# A minibinder for a bacterial (2Fe-2S)-binding protein

The target was a bacterial (2Fe-2S)-binding protein.

Target sequence: MPTVSVKNAQTAENTTPTERSFEVNEGELMFDGLDRQGCTLPHGCLAGSCGSCRVEILEGVENISPPSAIERNTIEALIAEYNQKYGEDHVKGKTIRLSCRTKVNGNVVIEALKS

Starting binder: SRYHYYYYVDFLKKLFEKEDPEKKEDIKRVLEEGDEETLDRIMKILDEYDEEEAFKKLLEIVDEFLGQ

Every structure and every effect on binding described here was computed, and none was measured in an experiment.

## Helix 1 and the turn between helices 3 and 4

Step 1 changed the binder's F to V at position 11, K to P at position 14 and D to E at position 50, and predicted affinity fell sharply. F11 had rested against the target's A69, I70 and N73, whereas the variant could not be placed reliably on the target. Valine may have been too short for that patch, and proline could have disrupted helix 1.

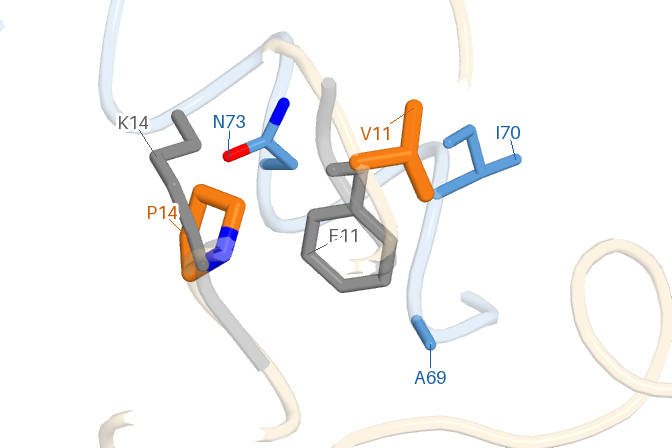
F to V at position 11 and K to P at position 14, overlaid on the earlier pose near target A69, I70 and N73, with old side chains gray, new ones orange and target residues blue. Each close-up shows one of several predicted models, with close polar atoms joined by dashes; the text follows the consensus of the predictions, so the two can differ.

Step 2 swapped D to N at position 10 and L to V at position 46, a pair predicted to be severely damaging. The binder's D10 had made no lasting contact, while L46 had hydrogen-bonded to target S68, A69 and I70 through its backbone. Valine keeps those backbone atoms, so the contacts did not explain why a clear binding mode disappeared.

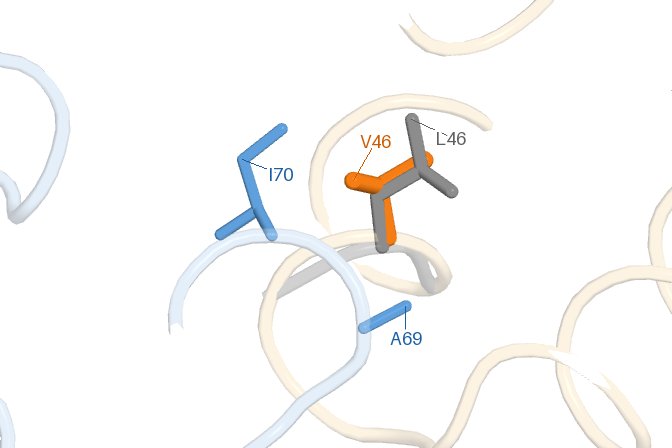
L to V at position 46, overlaid on the earlier pose beside target A69 and I70.

Step 3 brought Y to F at position 49, D to E at position 50 and E to P at position 51, and the design was predicted to bind far more weakly. The binder's Y49 had shared a backbone hydrogen bond with target A69, which E51 also touched. The new placement was uncertain, perhaps because proline constrained the turn carrying that bond.

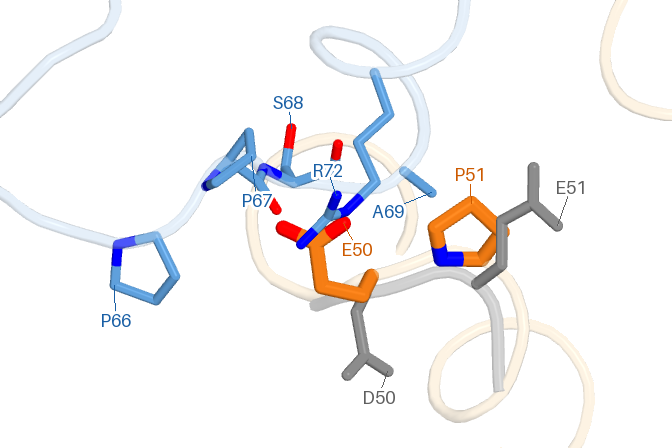
D to E at position 50 and E to P at position 51, overlaid on the earlier pose near target P66 to A69 and R72.

In step 4, with Y to L at position 8, E to G at position 48 and E to K at position 51, predicted affinity dropped steeply. The binder's Y8 had leaned on target I70, and E48 had only grazed target S68. No dependable complex emerged. Glycine may have loosened the end of helix 3, though the charge reversal or the lost ring could also have mattered.

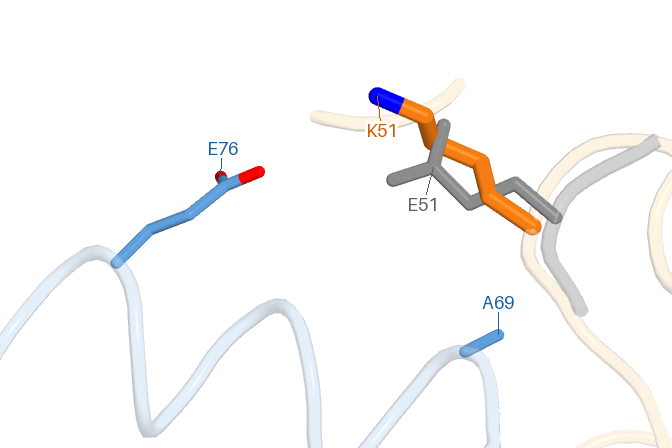
E to K at position 51, overlaid on the earlier pose near target A69 and E76.

Step 5 combined Y to L at position 7, F to Y at position 11 and Y to L at position 49, and was predicted to be very damaging. The binder's Y7 had lain against target S49 and I70 while hydrogen-bonding to N73 and T74. Leucine has no hydroxyl for such bonds, one plausible reason the model found no convincing fit.

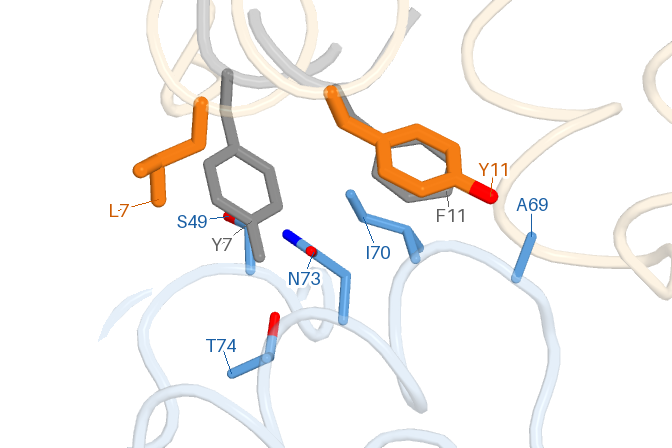
Y to L at position 7 and F to Y at position 11, with target S49, A69, I70, N73 and T74.

## The N-terminal segment and its neighbors

Step 6 swapped H to F at position 4 and A to R at position 54, and predicted affinity fell a long way. The binder's H4 had touched target A47, and A54 had just brushed target A69. The variant's position was unresolved, possibly because a long arginine did not fit where alanine had.

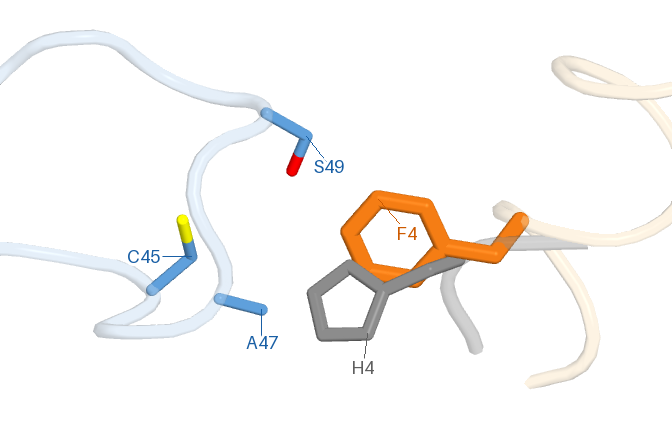
H to F at position 4, overlaid on the earlier pose near target C45, A47 and S49.

After Y to K at position 7 and L to M at position 46, the design of step 7 was predicted to bind much more weakly. It had no trustworthy pose. Lysine can donate hydrogen bonds, but it probably could not replace the flat ring that the binder's Y7 had set against target S49 and I70.

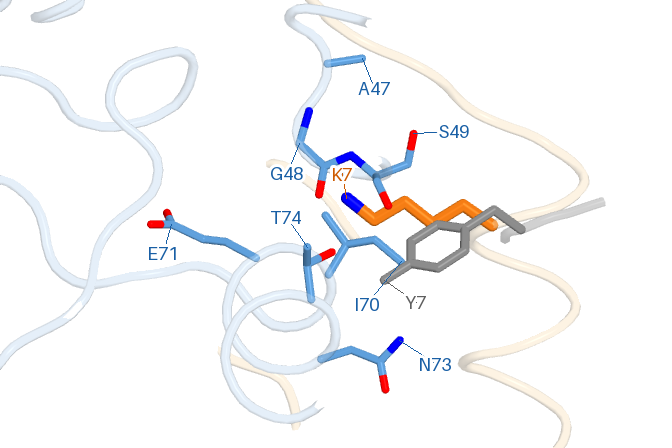
Y to K at position 7, overlaid on the earlier pose near target S49, I70, N73 and T74.

Step 8 made H to D at position 4, E to K at position 19 and L to V at position 46, which together were predicted to be advantageous. The binder's D4 traded histidine's contact with target A47 for a hydrogen bond to target S49, a natural pairing of carboxylate and serine. V46 kept the backbone bonds, K19 made no lasting contact, and E51 left target A69.

The new bond was a plausible source of the gain, although no swap was isolated. Valine at position 46 had also appeared in step 2, so its company evidently mattered. This design became the running best.

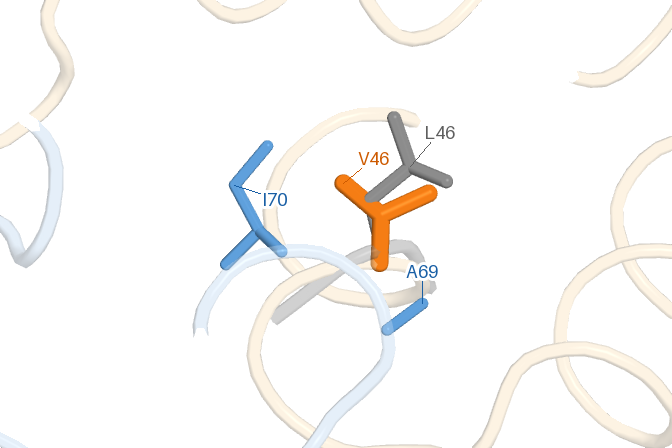
L to V at position 46, beside target A69 and I70.

## Around the target's P66 to I70

Step 9 added Y to I at position 8 and D to T at position 50, and predicted affinity rose. The binder's I8 kept the contact with target I70, now pairing two aliphatic side chains. Where D50 had only skimmed target P67, S68 and A69, T50 settled against target P66, whose nonpolar ring plausibly suited threonine better than a carboxylate. The binder's E51 also gained a salt bridge with target R72. Both swaps were carried into the new running best.

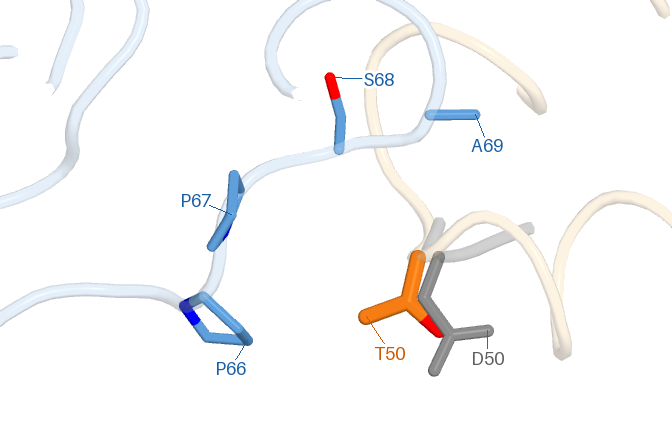
D to T at position 50, with target P66, P67, S68 and A69.

Step 10, R to L at position 2 with A to Y at position 54, was predicted to be heavily damaging. The binder's R2 had formed a salt bridge with target D32, despite lying near the like-charged target R101. Leucine could not form that bridge, and tyrosine may have crowded target A69. The variant's contacts could not be established.

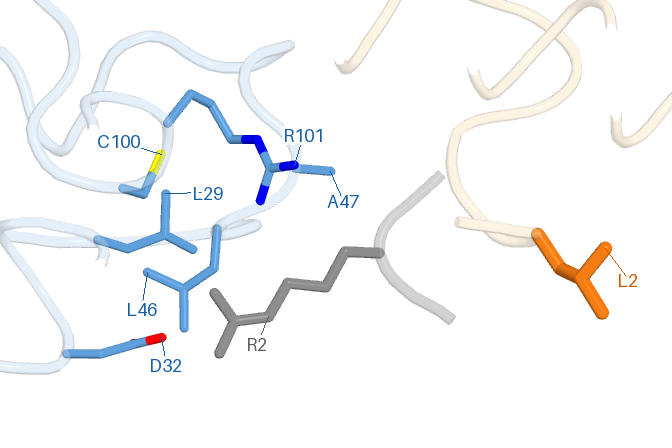
R to L at position 2, overlaid on the earlier pose near target L29, D32 and R101.

Step 11 trimmed V to A at position 9 and I to V at position 61, and was predicted to be tolerated, with essentially no change. Neither position held a lasting target contact before or after, although the binder's D4 fitted less closely against target S49. The running best stayed.

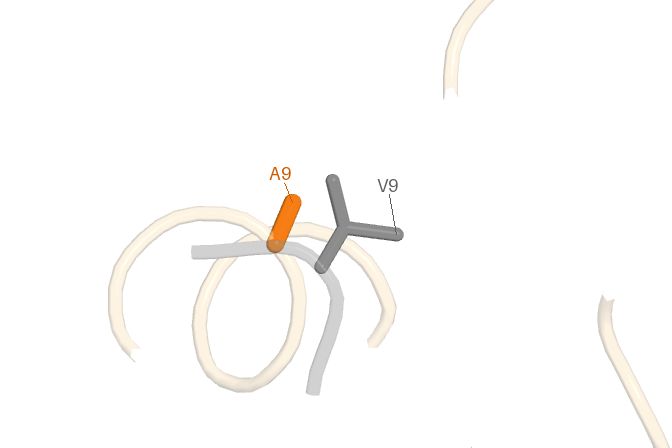
V to A at position 9, with no target residue close enough to draw.

With V to I at position 46 and A to I at position 54, step 12 sent predicted affinity far down. The binder's V46 had been touching target I70 as well as making backbone bonds to A69 and I70. Extra bulk at either position may have pushed these backbones apart, but the modelled complex was too uncertain to show it.

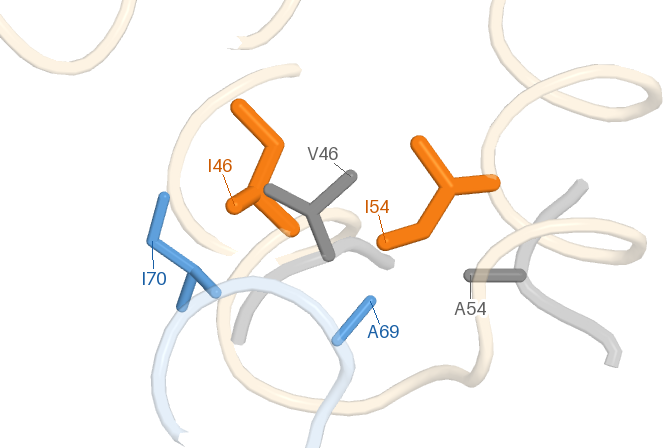
V to I at position 46 and A to I at position 54, beside target A69 and I70.

## Helix 1 and the flanking polar contacts

Step 13 introduced I to Y at position 8, V to A at position 9 and K to Y at position 24, and the design was predicted to bind far more weakly. The binder's Y8 still reached target I70, and positions 9 and 24 stayed clear of the target. However, D4 lost its hold on target S49, and E51 lost its bridge to target R72. Since A9 had been tolerated in step 11, the tyrosines were the likelier causes.

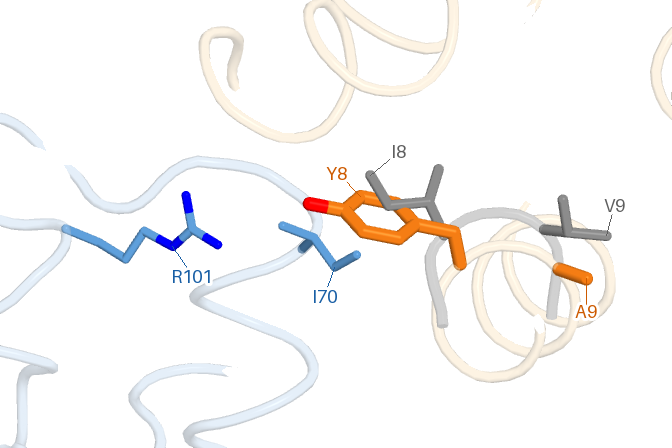
I to Y at position 8 and V to A at position 9, with target I70 and R101.

Step 14 swapped Y to R at position 7, E to T at position 51 and A to D at position 54, and predicted affinity plunged. No reliable arrangement remained. The swaps removed both the ring against target I70 and the charge paired with target R72, and either loss could have contributed.

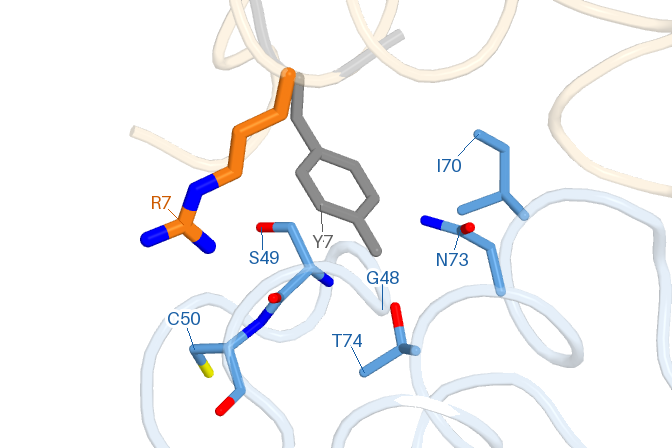
Y to R at position 7, overlaid on the earlier pose near target S49, I70, N73 and T74.

In step 15, Y to L at position 7 and T to Y at position 50 were predicted to be strongly damaging. The binding mode again became unclear. Leucine gave up the hydrogen bonds to target N73 and T74, and tyrosine may have been too large beside target P66.

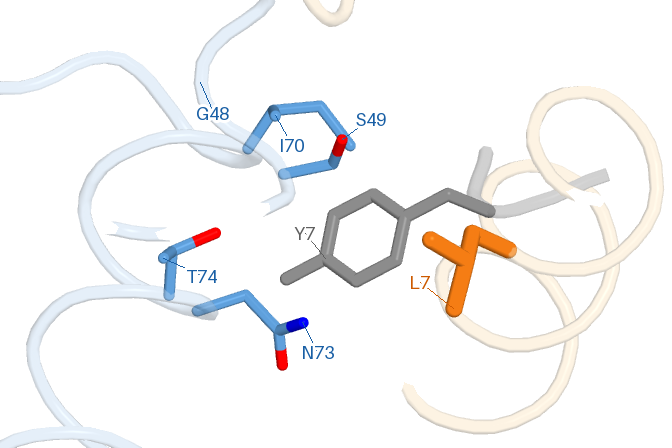
Y to L at position 7, overlaid on the earlier pose near target S49, I70, N73 and T74.

Step 16 made I to L at position 8, F to E at position 11 and E to L at position 51, with a large fall in predicted affinity. The model could not settle on a complex. Glutamate probably suited the largely nonpolar patch at target A69 and I70 poorly, and leucine could not pair with target R72.

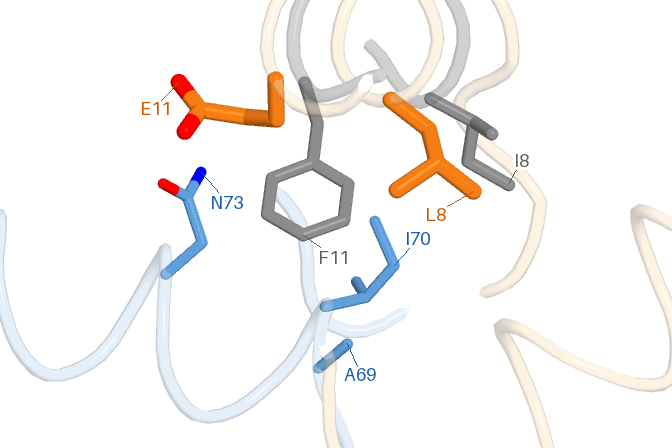
F to E at position 11 and I to L at position 8, overlaid on the earlier pose near target A69, I70 and N73.

Step 17 changed D to Y at position 4, I to Y at position 8 and E to D at position 48, giving a design predicted to bind more weakly. The binder's Y4 lay against target A47 instead of hydrogen-bonding to target S49. Y8 still met target I70, and D48, like the glutamate before it, only grazed target S68. The lost hydrogen bond offered one explanation.

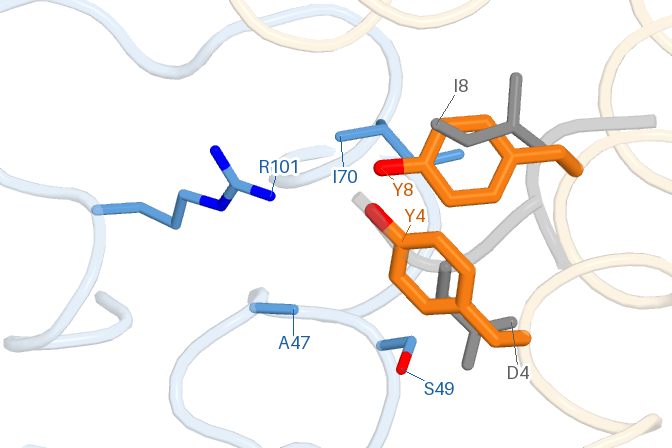
D to Y at position 4 and I to Y at position 8, with target A47, S49, I70 and R101.

## The charged edges

Step 18 paired Y to R at position 49 with E to D at position 51, and was predicted to be severely damaging. The variant had no well-defined placement. Aspartate may have been too short to reach target R72, while arginine may have disturbed the loop that bonded to target A69.

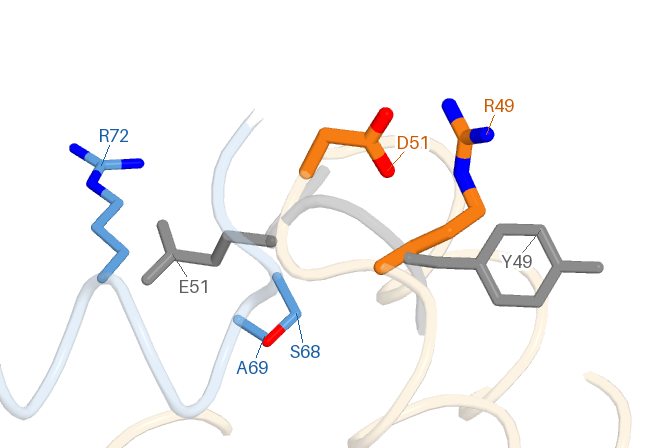
Y to R at position 49 and E to D at position 51, overlaid on the earlier pose near target S68, A69 and R72.

In step 19, R to L at position 2 and E to A at position 48 lowered predicted affinity. The binder's L2 found nothing to replace the salt bridge with target D32, and A48 remained marginal to target S68. D4's close fit against target S49 and I8's contact with target I70 were also lost, suggesting that R2 had helped to seat this end of the binder.

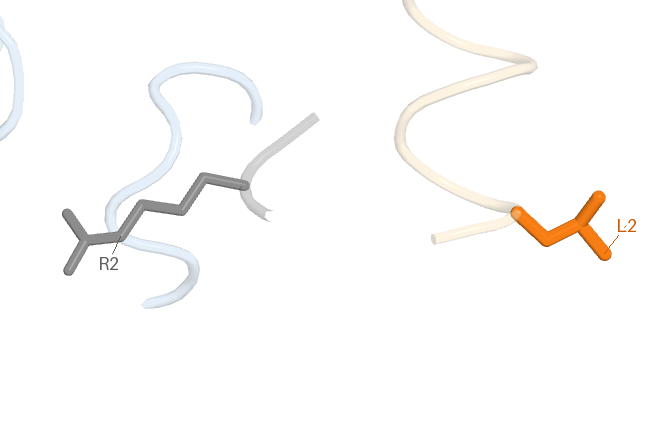
R to L at position 2, with the old binder overlaid on the new pose and no target residue close enough to draw.

## The whole interface

The overall best was the design from step 9, carrying D4, I8, K19, V46 and T50. It was predicted to bind far more tightly than the start, with a confidently modelled interface.

Final binder: SRYDYYYIVDFLKKLFEKKDPEKKEDIKRVLEEGDEETLDRIMKIVDEYTEEEAFKKLLEIVDEFLGQ

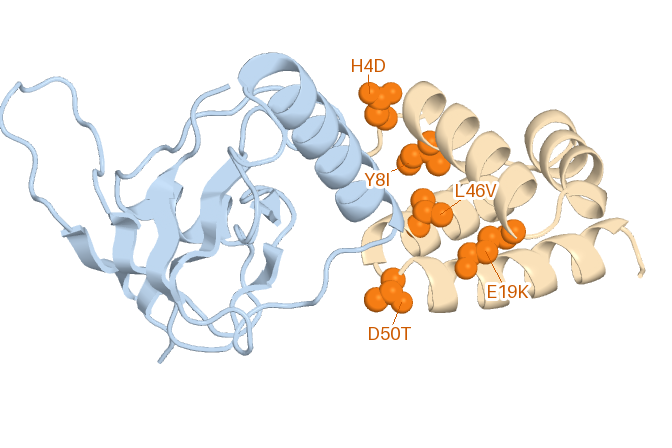
The final complex, with the target pale blue, the binder pale orange and side chains that differ from the start as orange spheres.

The predictions favored a hydrophobic cluster around target I70, built from the binder's Y7, I8, F11 and V46. Position 7 called for tyrosine, whose ring came with hydrogen bonds to target N73 and T74. Phenylalanine suited position 11, and isoleucine appeared preferable to tyrosine at position 8. Alongside, the backbones of binder residues 46, 47 and 49 bonded to target S68 to I70, and a small threonine at position 50 met target P66.

Around that core, the favored design matched polar partners: binder D4 with target S49, R2 with target D32, D47 with target R101, and E51 with target R72.

The predictions disfavored replacing Y7, F11, Y49, E51 or R2, enlarging A54, placing aromatic rings at positions 4 or 50, and introducing proline or glycine near the interface. Because every step changed several residues, these preferences remained inferences from combined swaps.